Reading a nanobody interface, swap by swap

The surface this nanobody covered was a patch of strands, loops and a little helix, with acidic side chains lying beside hydrophobic and aromatic ones. It belongs to an Immunity protein 35 domain-containing protein from Pseudonocardiaceae, and the sequence shown may be just one domain. All structures and binding outcomes here were computed, and none was measured.

Target: MNQQLTDDLRNVDFTTLVSRFVTDQAPRVFAVVVEYGEQTDAEIIGWGMELPCGAYMVTTDGRNQYVLTEPEHALRYVHSRTNTTPHLVWATPNPDK

Starting nanobody: QVQLQESGGGLVQAGGSLRLSCAVSGSDLRIRKGDWYRQAPGKQRELVASLSGIGITNYADSVKGRFTITRDNAKNTVYLQMNSLKPEDTAVYYCHAVLSNGSLIPIDGDYWGQGTQVTVSS

Predicted structure:
């Protein structure tokens, strides 16, 4: 193969390698969910991601952000109401724990 | 001002189909729960179909198998697909919804549309 073709193949492989690198390091994503009543209805009110040293969460309306020590602390910010129960729900499975 | 806007009503022959739409206007609030009611002249308003925030549906016996309630979250719209229409389905159809603002202090308010006429001729 001439050098120009080899260089072109390297450029394609780099983009693929970067995509793989990102996928391998993608954080786990969770939702903050409010259950209404007992198994009656629910609503996603926030989205977050687990980070090596904590978590980050944003409300569904995009107006509030939280830097957390751990994902479960997100539930502390949910306004307490009668007949509601907050939950932390992972959108991706835990691959190896 | 927050309003629900129904559309899709009209005159249709028996056996035909219509699709009703219900959308939010005047606000960025999102539909959490959406319902369709109908009221024929001289009758009480009745629930036709309901759709919870998580997708649980319920239908009046008179419309099961013929009507389907669905939602398009990208369009913030609830639909009622009405197939195999009968003259007995003639009524004003009303949208009812519970709206949410997606915040840690959720809104639990009920809203009603002004109604759209469905007339099924024999």
């Amino acid at each position: 193969m001439n050098q120009q073709l080899t260089d072109d193949l390297r450029n394609v492989d780099f983009t693929t390698l970067v995509s793989r690198f990102v996928t391998d390091q993608a954080p786990r994503v969770f939702a903050v969910v409010v259950e209404y009543g007992e198994q009656t209805d629910a609503e996603i009110i926030g989205w977050g991601m687990e980070l090596p040293c904590g978590a980050y969460m944003v409300t569904t309306d995009g107006r509030n952000q939280y830097v957390l020590t751990e994902p479960e602390h997100a539930l502390r910010y949910v306004h307490s109401r009668t007949n509601t129960t907050p939950h932390l729900v992972w959108a991706t499975p835990n691959p190896d724990k | 001002q927050v309003q629900l806007q129904e559309s899709g009503g009209g005159l249709v022959q028996a056996g035909g189909s219509l699709r009703l739409s219900c959308a939010v206007s005047g606000s960025d609030l999102r539909i959490r729960k959406g319902d369709w009611y109908r009221q024929a002249p001289g009758k009480q308003r009745e629930l036709v179909a309901s759709l919870s925030g998580i997708g649980i549906t319920n239908y009046a016996d008179s419309v099961k198998g013929r009507f389907t309630i669905t939602r398009d979250n990208a369009k913030n719209t609830v639909y009622l697909q009405m197939n195999s229409l009968k003259p007995e389905d003639t009524a004003v159809y009303y949208c009812h919804a519970v709206l949410s603002n997606g915040s840690l202090i959720p809104i639990d308010g009920d809203y009603w549309g002004q109604g759209t006429q469905v007339t099924v001729s024999s």

Residues are numbered sequentially along each chain, with no antibody numbering scheme. At the start, the binder's CDR1 and CDR2 met the target around Asp41, while CDR3 reached from the target's Glu43 to its Arg81. A script chose swaps in the binder, and each design was built on and compared with the best so far, called the reference.

I56L+G102D was predicted to be a decline from the reference. The binder's Ile56 in CDR2 had only grazed the target's Thr40, but Gly102 in CDR3 had made backbone hydrogen bonds with the target's Thr60 and Asp61. The new design could not be placed reliably. An aspartate may have crowded that close approach or repelled Asp61, though the swaps were not tested separately.

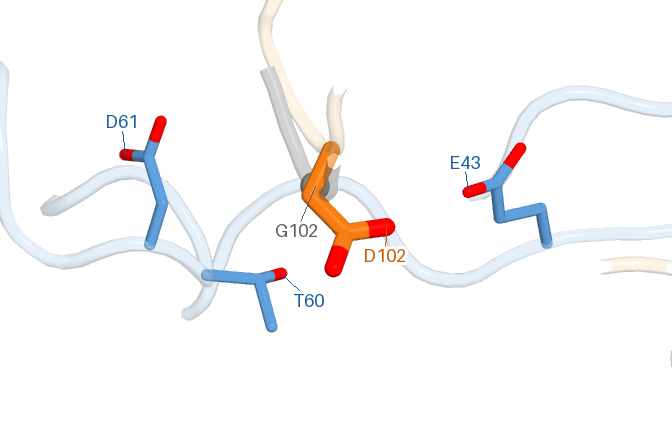
G102D near the target's Glu43, Thr60 and Asp61, with the old side chain gray, the new one orange and target residues blue. Here and below, any dashes link polar atoms that lie close in one sampled model; only those that persist from model to model count as bonds in the text.

Within the binder, S52E+I54A decreased the predicted affinity. In CDR2, Ser52 had sat just within reach of the target's Asp41, while Ile54 bonded to Asp41 through its backbone and rested against the target's Ala42. No dependable complex emerged. Plausibly, glutamate brought an unwelcome negative charge, or alanine covered too little surface.

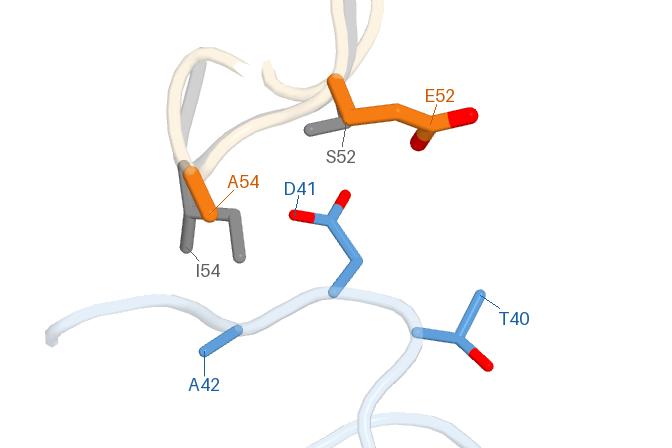
S52E+I54A laid onto the earlier pose, beside the target's Thr40, Asp41 and Ala42.

With L104F+I105R, the reference was outperformed as a predicted binder. Leu104 in CDR3 had nestled among the target's Ile45, Thr59, Tyr66 and Tyr77, its backbone bonded to that of His79. Phenylalanine kept all this and also reached the target's Val32, Met57 and Val78, suggesting that the ring filled a hydrophobic pocket more completely. The binder's Arg105 leaned on His79 as isoleucine had. Both swaps were carried forward.

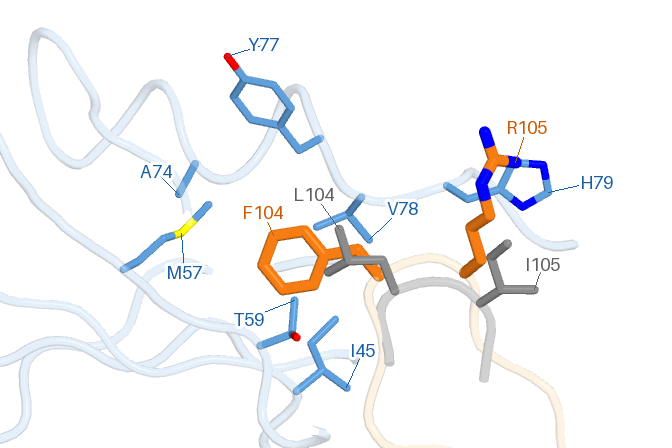
L104F+I105R among the target's Ile45, Met57, Thr59, Tyr77, Val78 and His79.

Taken as a pair, I54W+P106D appeared to disfavor binding strongly in the prediction. The binder's Ile54 had lain against the target's Ala42, and its Pro106 against the target's Arg81. Although an aspartate might seem a natural partner for arginine, the model found no convincing arrangement. Tryptophan may have been too bulky, or the charge poorly placed.

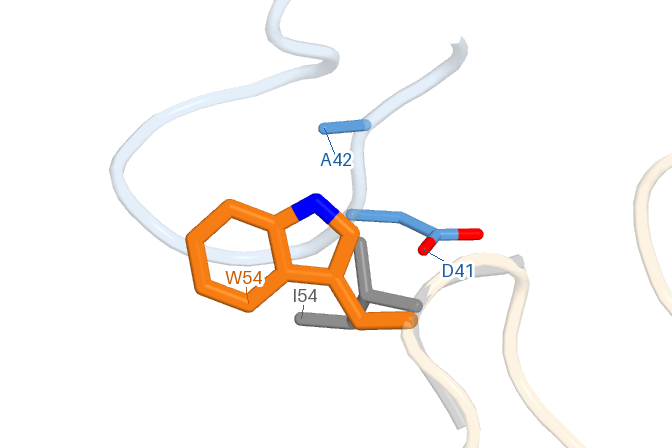
I54W laid onto the earlier pose, next to the target's Asp41 and Ala42.

For I56R+P106V+G109Y, the computed verdict was an improvement over the reference. The binder's Ile56 had no lasting contact, whereas arginine, a long hydrogen-bond donor, reached the backbone of the target's Gln39 and Thr40. Val106 traded proline's contact with the target's Arg81 for Tyr36 and Ser80, and bonded backbone to backbone with His79. The binder's Tyr109, like the glycine before it, made no consistent contact. Elsewhere, its Asp108 gained a hydrogen bond to the target's Tyr36 but came close to the like-charged Glu43. All three swaps were kept, with the credit undivided.

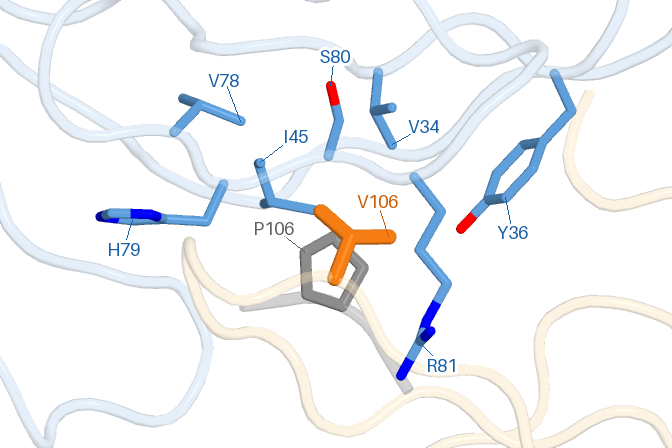
P106V with the target's Val34, Tyr36, His79, Ser80 and Arg81.

The S103T+V106Y change left predicted affinity about where it was. The binder's Thr103 skimmed the target's Ile45, Thr59 and Asp61, just as serine had. Tyr106 spread much further than valine, across target residues including Val34, Ile45 and Val78, and hydrogen-bonded to Thr84 and the Arg81 backbone. However, the binder's bonds from position 106 to His79 and from Asp108 to Tyr36 disappeared. Gains and losses may have cancelled, and the reference stayed.

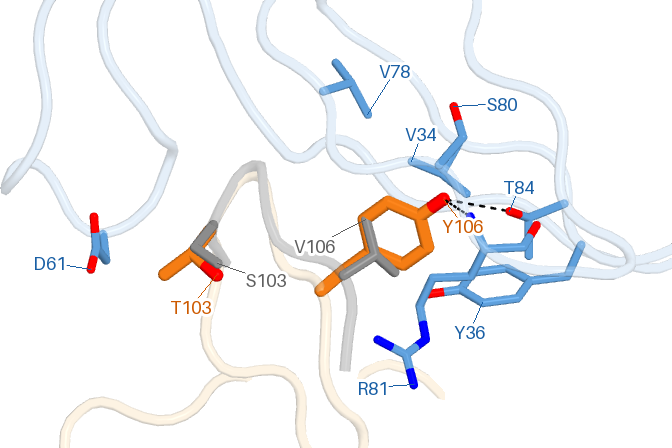
S103T+V106Y near the target's Val34, Tyr36, Asp61, Val78, Arg81 and Thr84.

Once N101D went in, the reference was beaten in the prediction. Old and new side chains alike only brushed the target's Asp61. The binder's Val106 shifted toward the target's Val34 and Arg81, giving up Ser80 and the His79 backbone bond, and its Asp108 lost the bond to Tyr36. These contacts do not readily explain the gain, but Asp101 was carried forward.

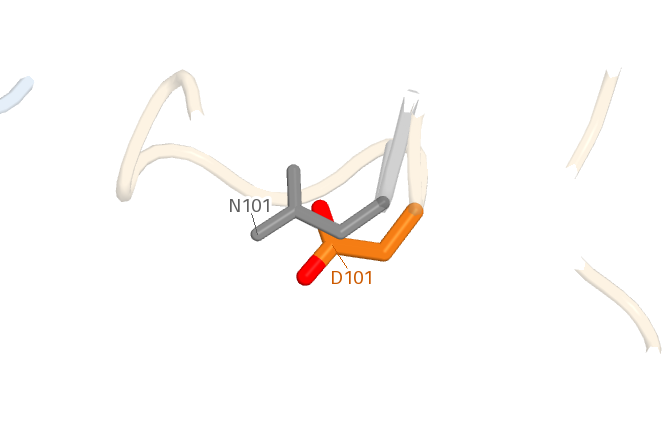
N101D, with no target residue close enough to draw.

Taken together, F104G+V106W appeared to weaken modelled binding greatly. Without its ring, the binder's position 104 lost its seat in the pocket and its backbone bond to the target's His79. Trp106 touched the target's Tyr36 and Thr84, where valine had met Val34, Tyr36 and Arg81. The binder's Gly102 also let go of Thr60 and Asp61, suggesting that the loop had lost its anchor.

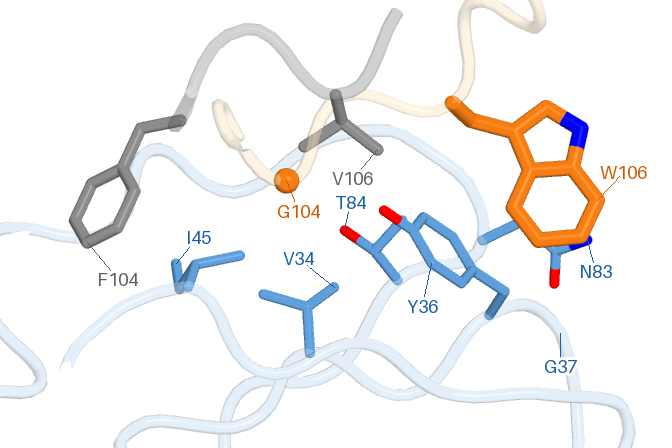
F104G+V106W, with the old binder laid onto the new pose, near the target's Val34, Tyr36, Ile45 and Thr84.

N58K brought no real departure from the reference in computed affinity. Neither asparagine nor lysine at this CDR2 position held on to the target, so the added charge presumably had no partner. The swap was not kept.

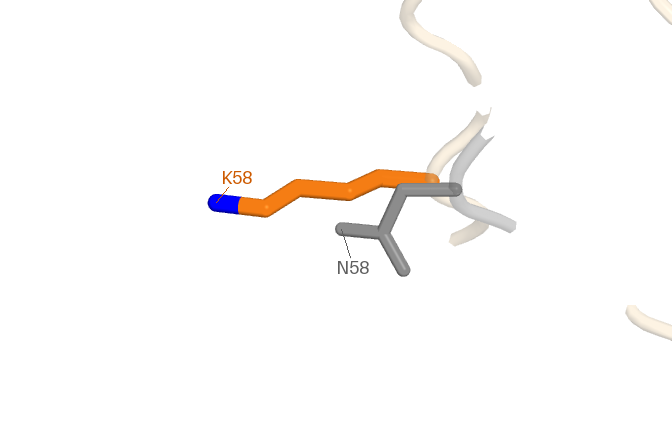
N58K, with no target residue near enough to show.

In the binder, G102S+F104S sharply decreased the expected affinity. Gly102 had bonded to the target's backbone at Thr60 and Asp61, and Phe104 had filled the pocket, but the new design had no trustworthy placement. A small, polar serine would be a poor substitute for the ring, and any side chain at 102 might obstruct the backbone's approach.

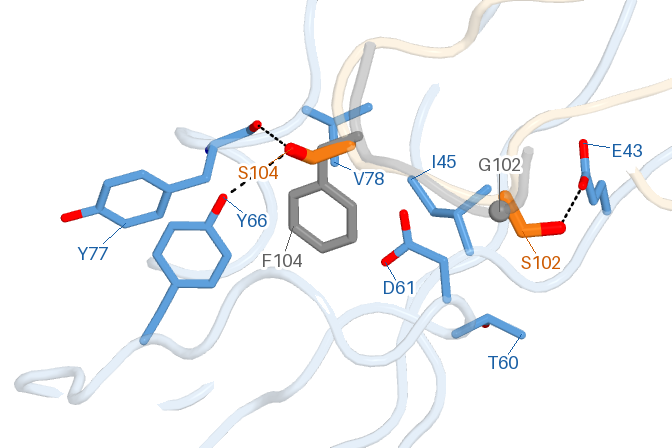
G102S+F104S near the target's Ile45, Thr60, Asp61, Tyr66, Tyr77 and Val78.

Against G102A+F104N, the reference was by far the better predicted binder. The same backbone bonds and pocket contacts were at stake, and the complex was again too uncertain to read. Asparagine's amide is costly to bury among hydrophobic side chains, which could account for the result without any contribution from alanine.

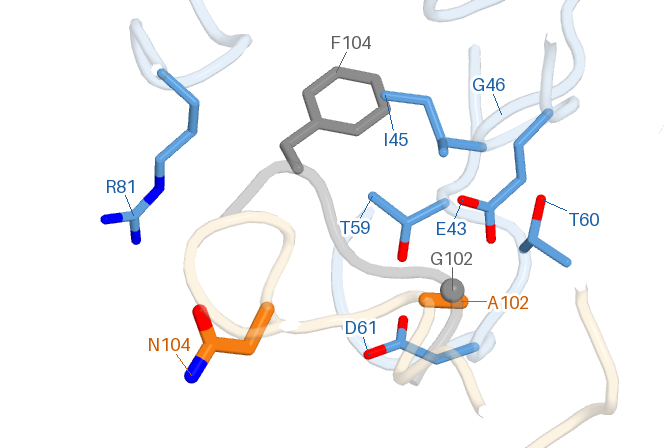
G102A+F104N laid onto the earlier pose, by the target's Ile45, Thr59, Thr60 and Asp61.

As a pair, V98I+D108E appeared to favor binding in the model. The binder's position 98, at the base of CDR3, stayed clear of the target with either residue. Its Asp108 had been close to the target's Glu43, whereas the longer Glu108 lay against the target's Tyr36 without that close approach. Relief of charge repulsion is a reasonable guess. Both swaps joined the reference.

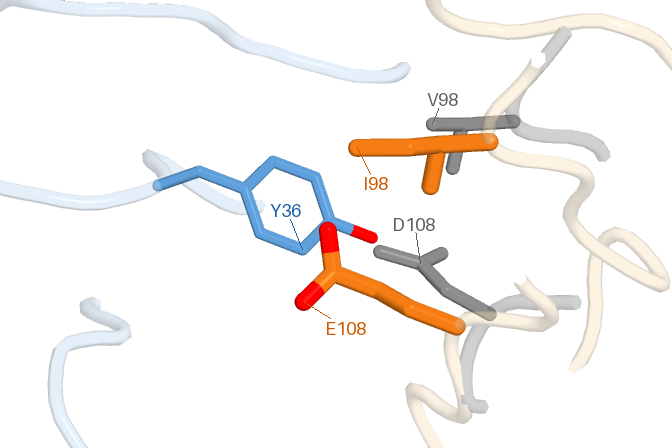
V98I+D108E with the target's Tyr36.

For S103Y, the prediction was a steep decline from the reference. The binder's Ser103 had made only glancing contact with the target's Ile45 and Asp61, yet tyrosine left the complex without a credible pose. Since threonine had been tolerated in an earlier pair, this spot probably had room only for a small side chain.

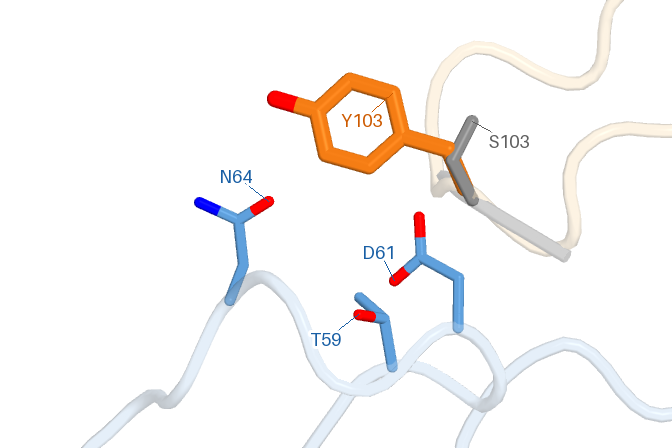
S103Y beside the target's Thr59, Asp61 and Asn64.

The S100K+F104Y change cut the predicted affinity substantially. The binder's Ser100 had hydrogen-bonded to the target's Glu43. Lysine merely lay against it, with no salt bridge, and the binder's Arg32 lost its own contact with Glu43. Tyr104 kept the pocket contacts and added a hydrogen bond to the backbone of the target's Ala74. The disturbance around Glu43 or the cost of burying a hydroxyl could have been responsible.

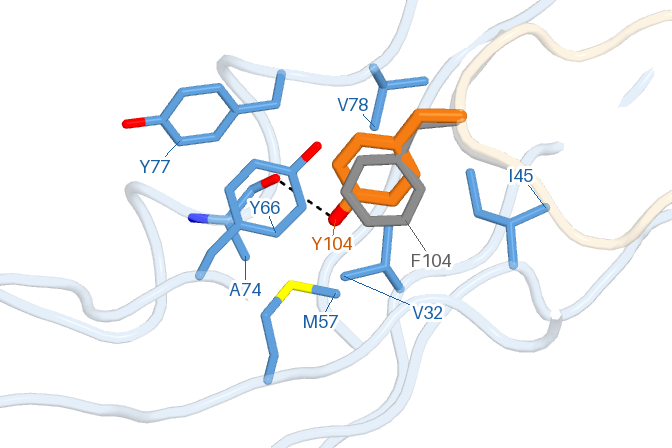
F104Y among the target's Val32, Ile45, Met57, Tyr66, Ala74, Tyr77 and Val78.

With D28N+D101F, the reference remained the better binder by prediction. Asp28 in CDR1 had formed a salt bridge with the target's Arg63, which neutral asparagine lost. Phe101 hardly met the target's Asp61, like the aspartate before it. The binder's Arg105 also lost hold of the target's His79 and Arg81, while Val106 slid back toward His79 and Ser80. The missing salt bridge is a plausible cause, although reversing the earlier gain at 101 may also have mattered.

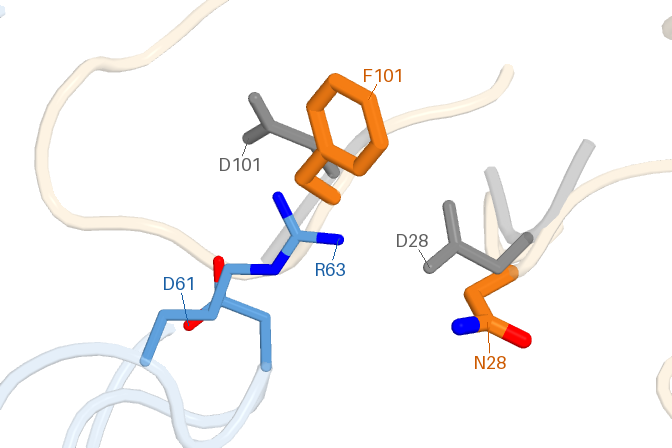
D28N+D101F near the target's Asp61 and Arg63.

Taken on its own, R32N appeared to disfavor modelled binding heavily. Arg32 in CDR1 had stretched along the target's Tyr36 and Glu43 and formed a salt bridge with Asp41. Asparagine only skirted Tyr36, Ala42 and Glu43, evidently lacking both the reach and the charge for this acidic patch.

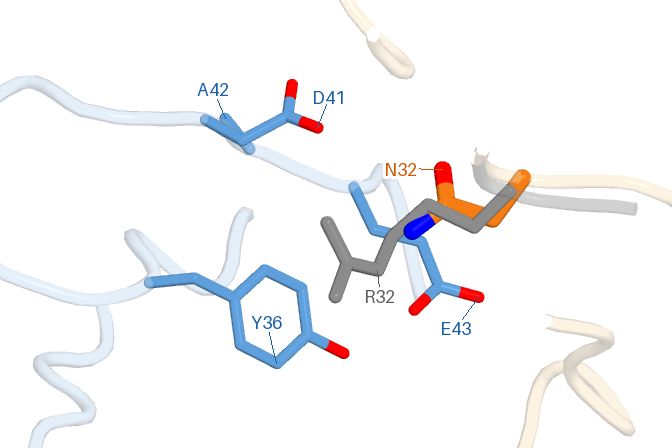
R32N with the target's Tyr36, Asp41, Ala42 and Glu43.

The best design overall carried I56R+V98I+N101D+L104F+I105R+P106V+D108E+G109Y. It was predicted to bind far better than the starting nanobody, with a confidently modelled interface.

Final nanobody: QVQLQESGGGLVQAGGSLRLSCAVSGSDLRIRKGDWYRQAPGKQRELVASLSGIGRTNYADSVKGRFTITRDNAKNTVYLQMNSLKPEDTAVYYCHAILSDGSFRVIEYDYWGQGTQVTVSS

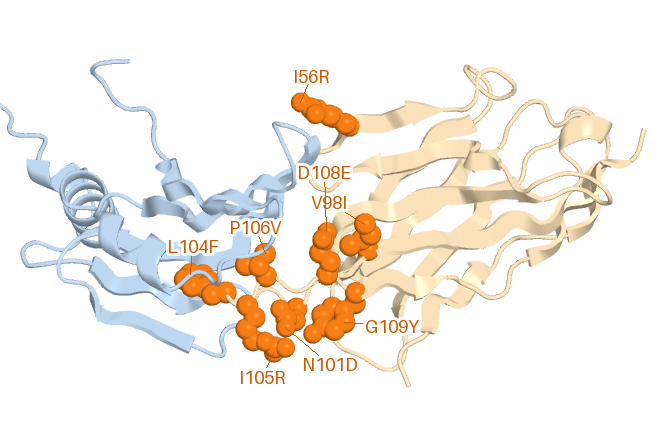
The final complex, with the target pale blue, the binder pale orange and side chains that differ from the start as orange spheres.

For this target, the predictions favor a phenylalanine at binder position 104, filling the pocket lined by the target's Val32, Ile45, Met57, Tyr66, Tyr77 and Val78. Around it, they favor Gly102 against the target's Thr60 and Asp61 backbone, a small residue at 103, and valine or possibly tyrosine at 106 over the target's Val34 and Tyr36. On the acidic patch, they favor the binder's Arg32 paired with Asp41, its Ile54 against Ala42 and its Ser100 bonded to Glu43. The binder's Arg56 reaching the target's backbone, Asp28 facing Arg63 and Glu108 beside Tyr36 complete the picture, along with Asp101 for reasons that stayed unclear.

The clearest things to avoid, by these predictions, are losing the binder's Arg32 and putting a bulky residue at 103. Designs with a small or polar residue at 104, a side chain at 102 or a replacement for Ile54 also fared poorly, though each of those swaps came with a partner that could share the blame.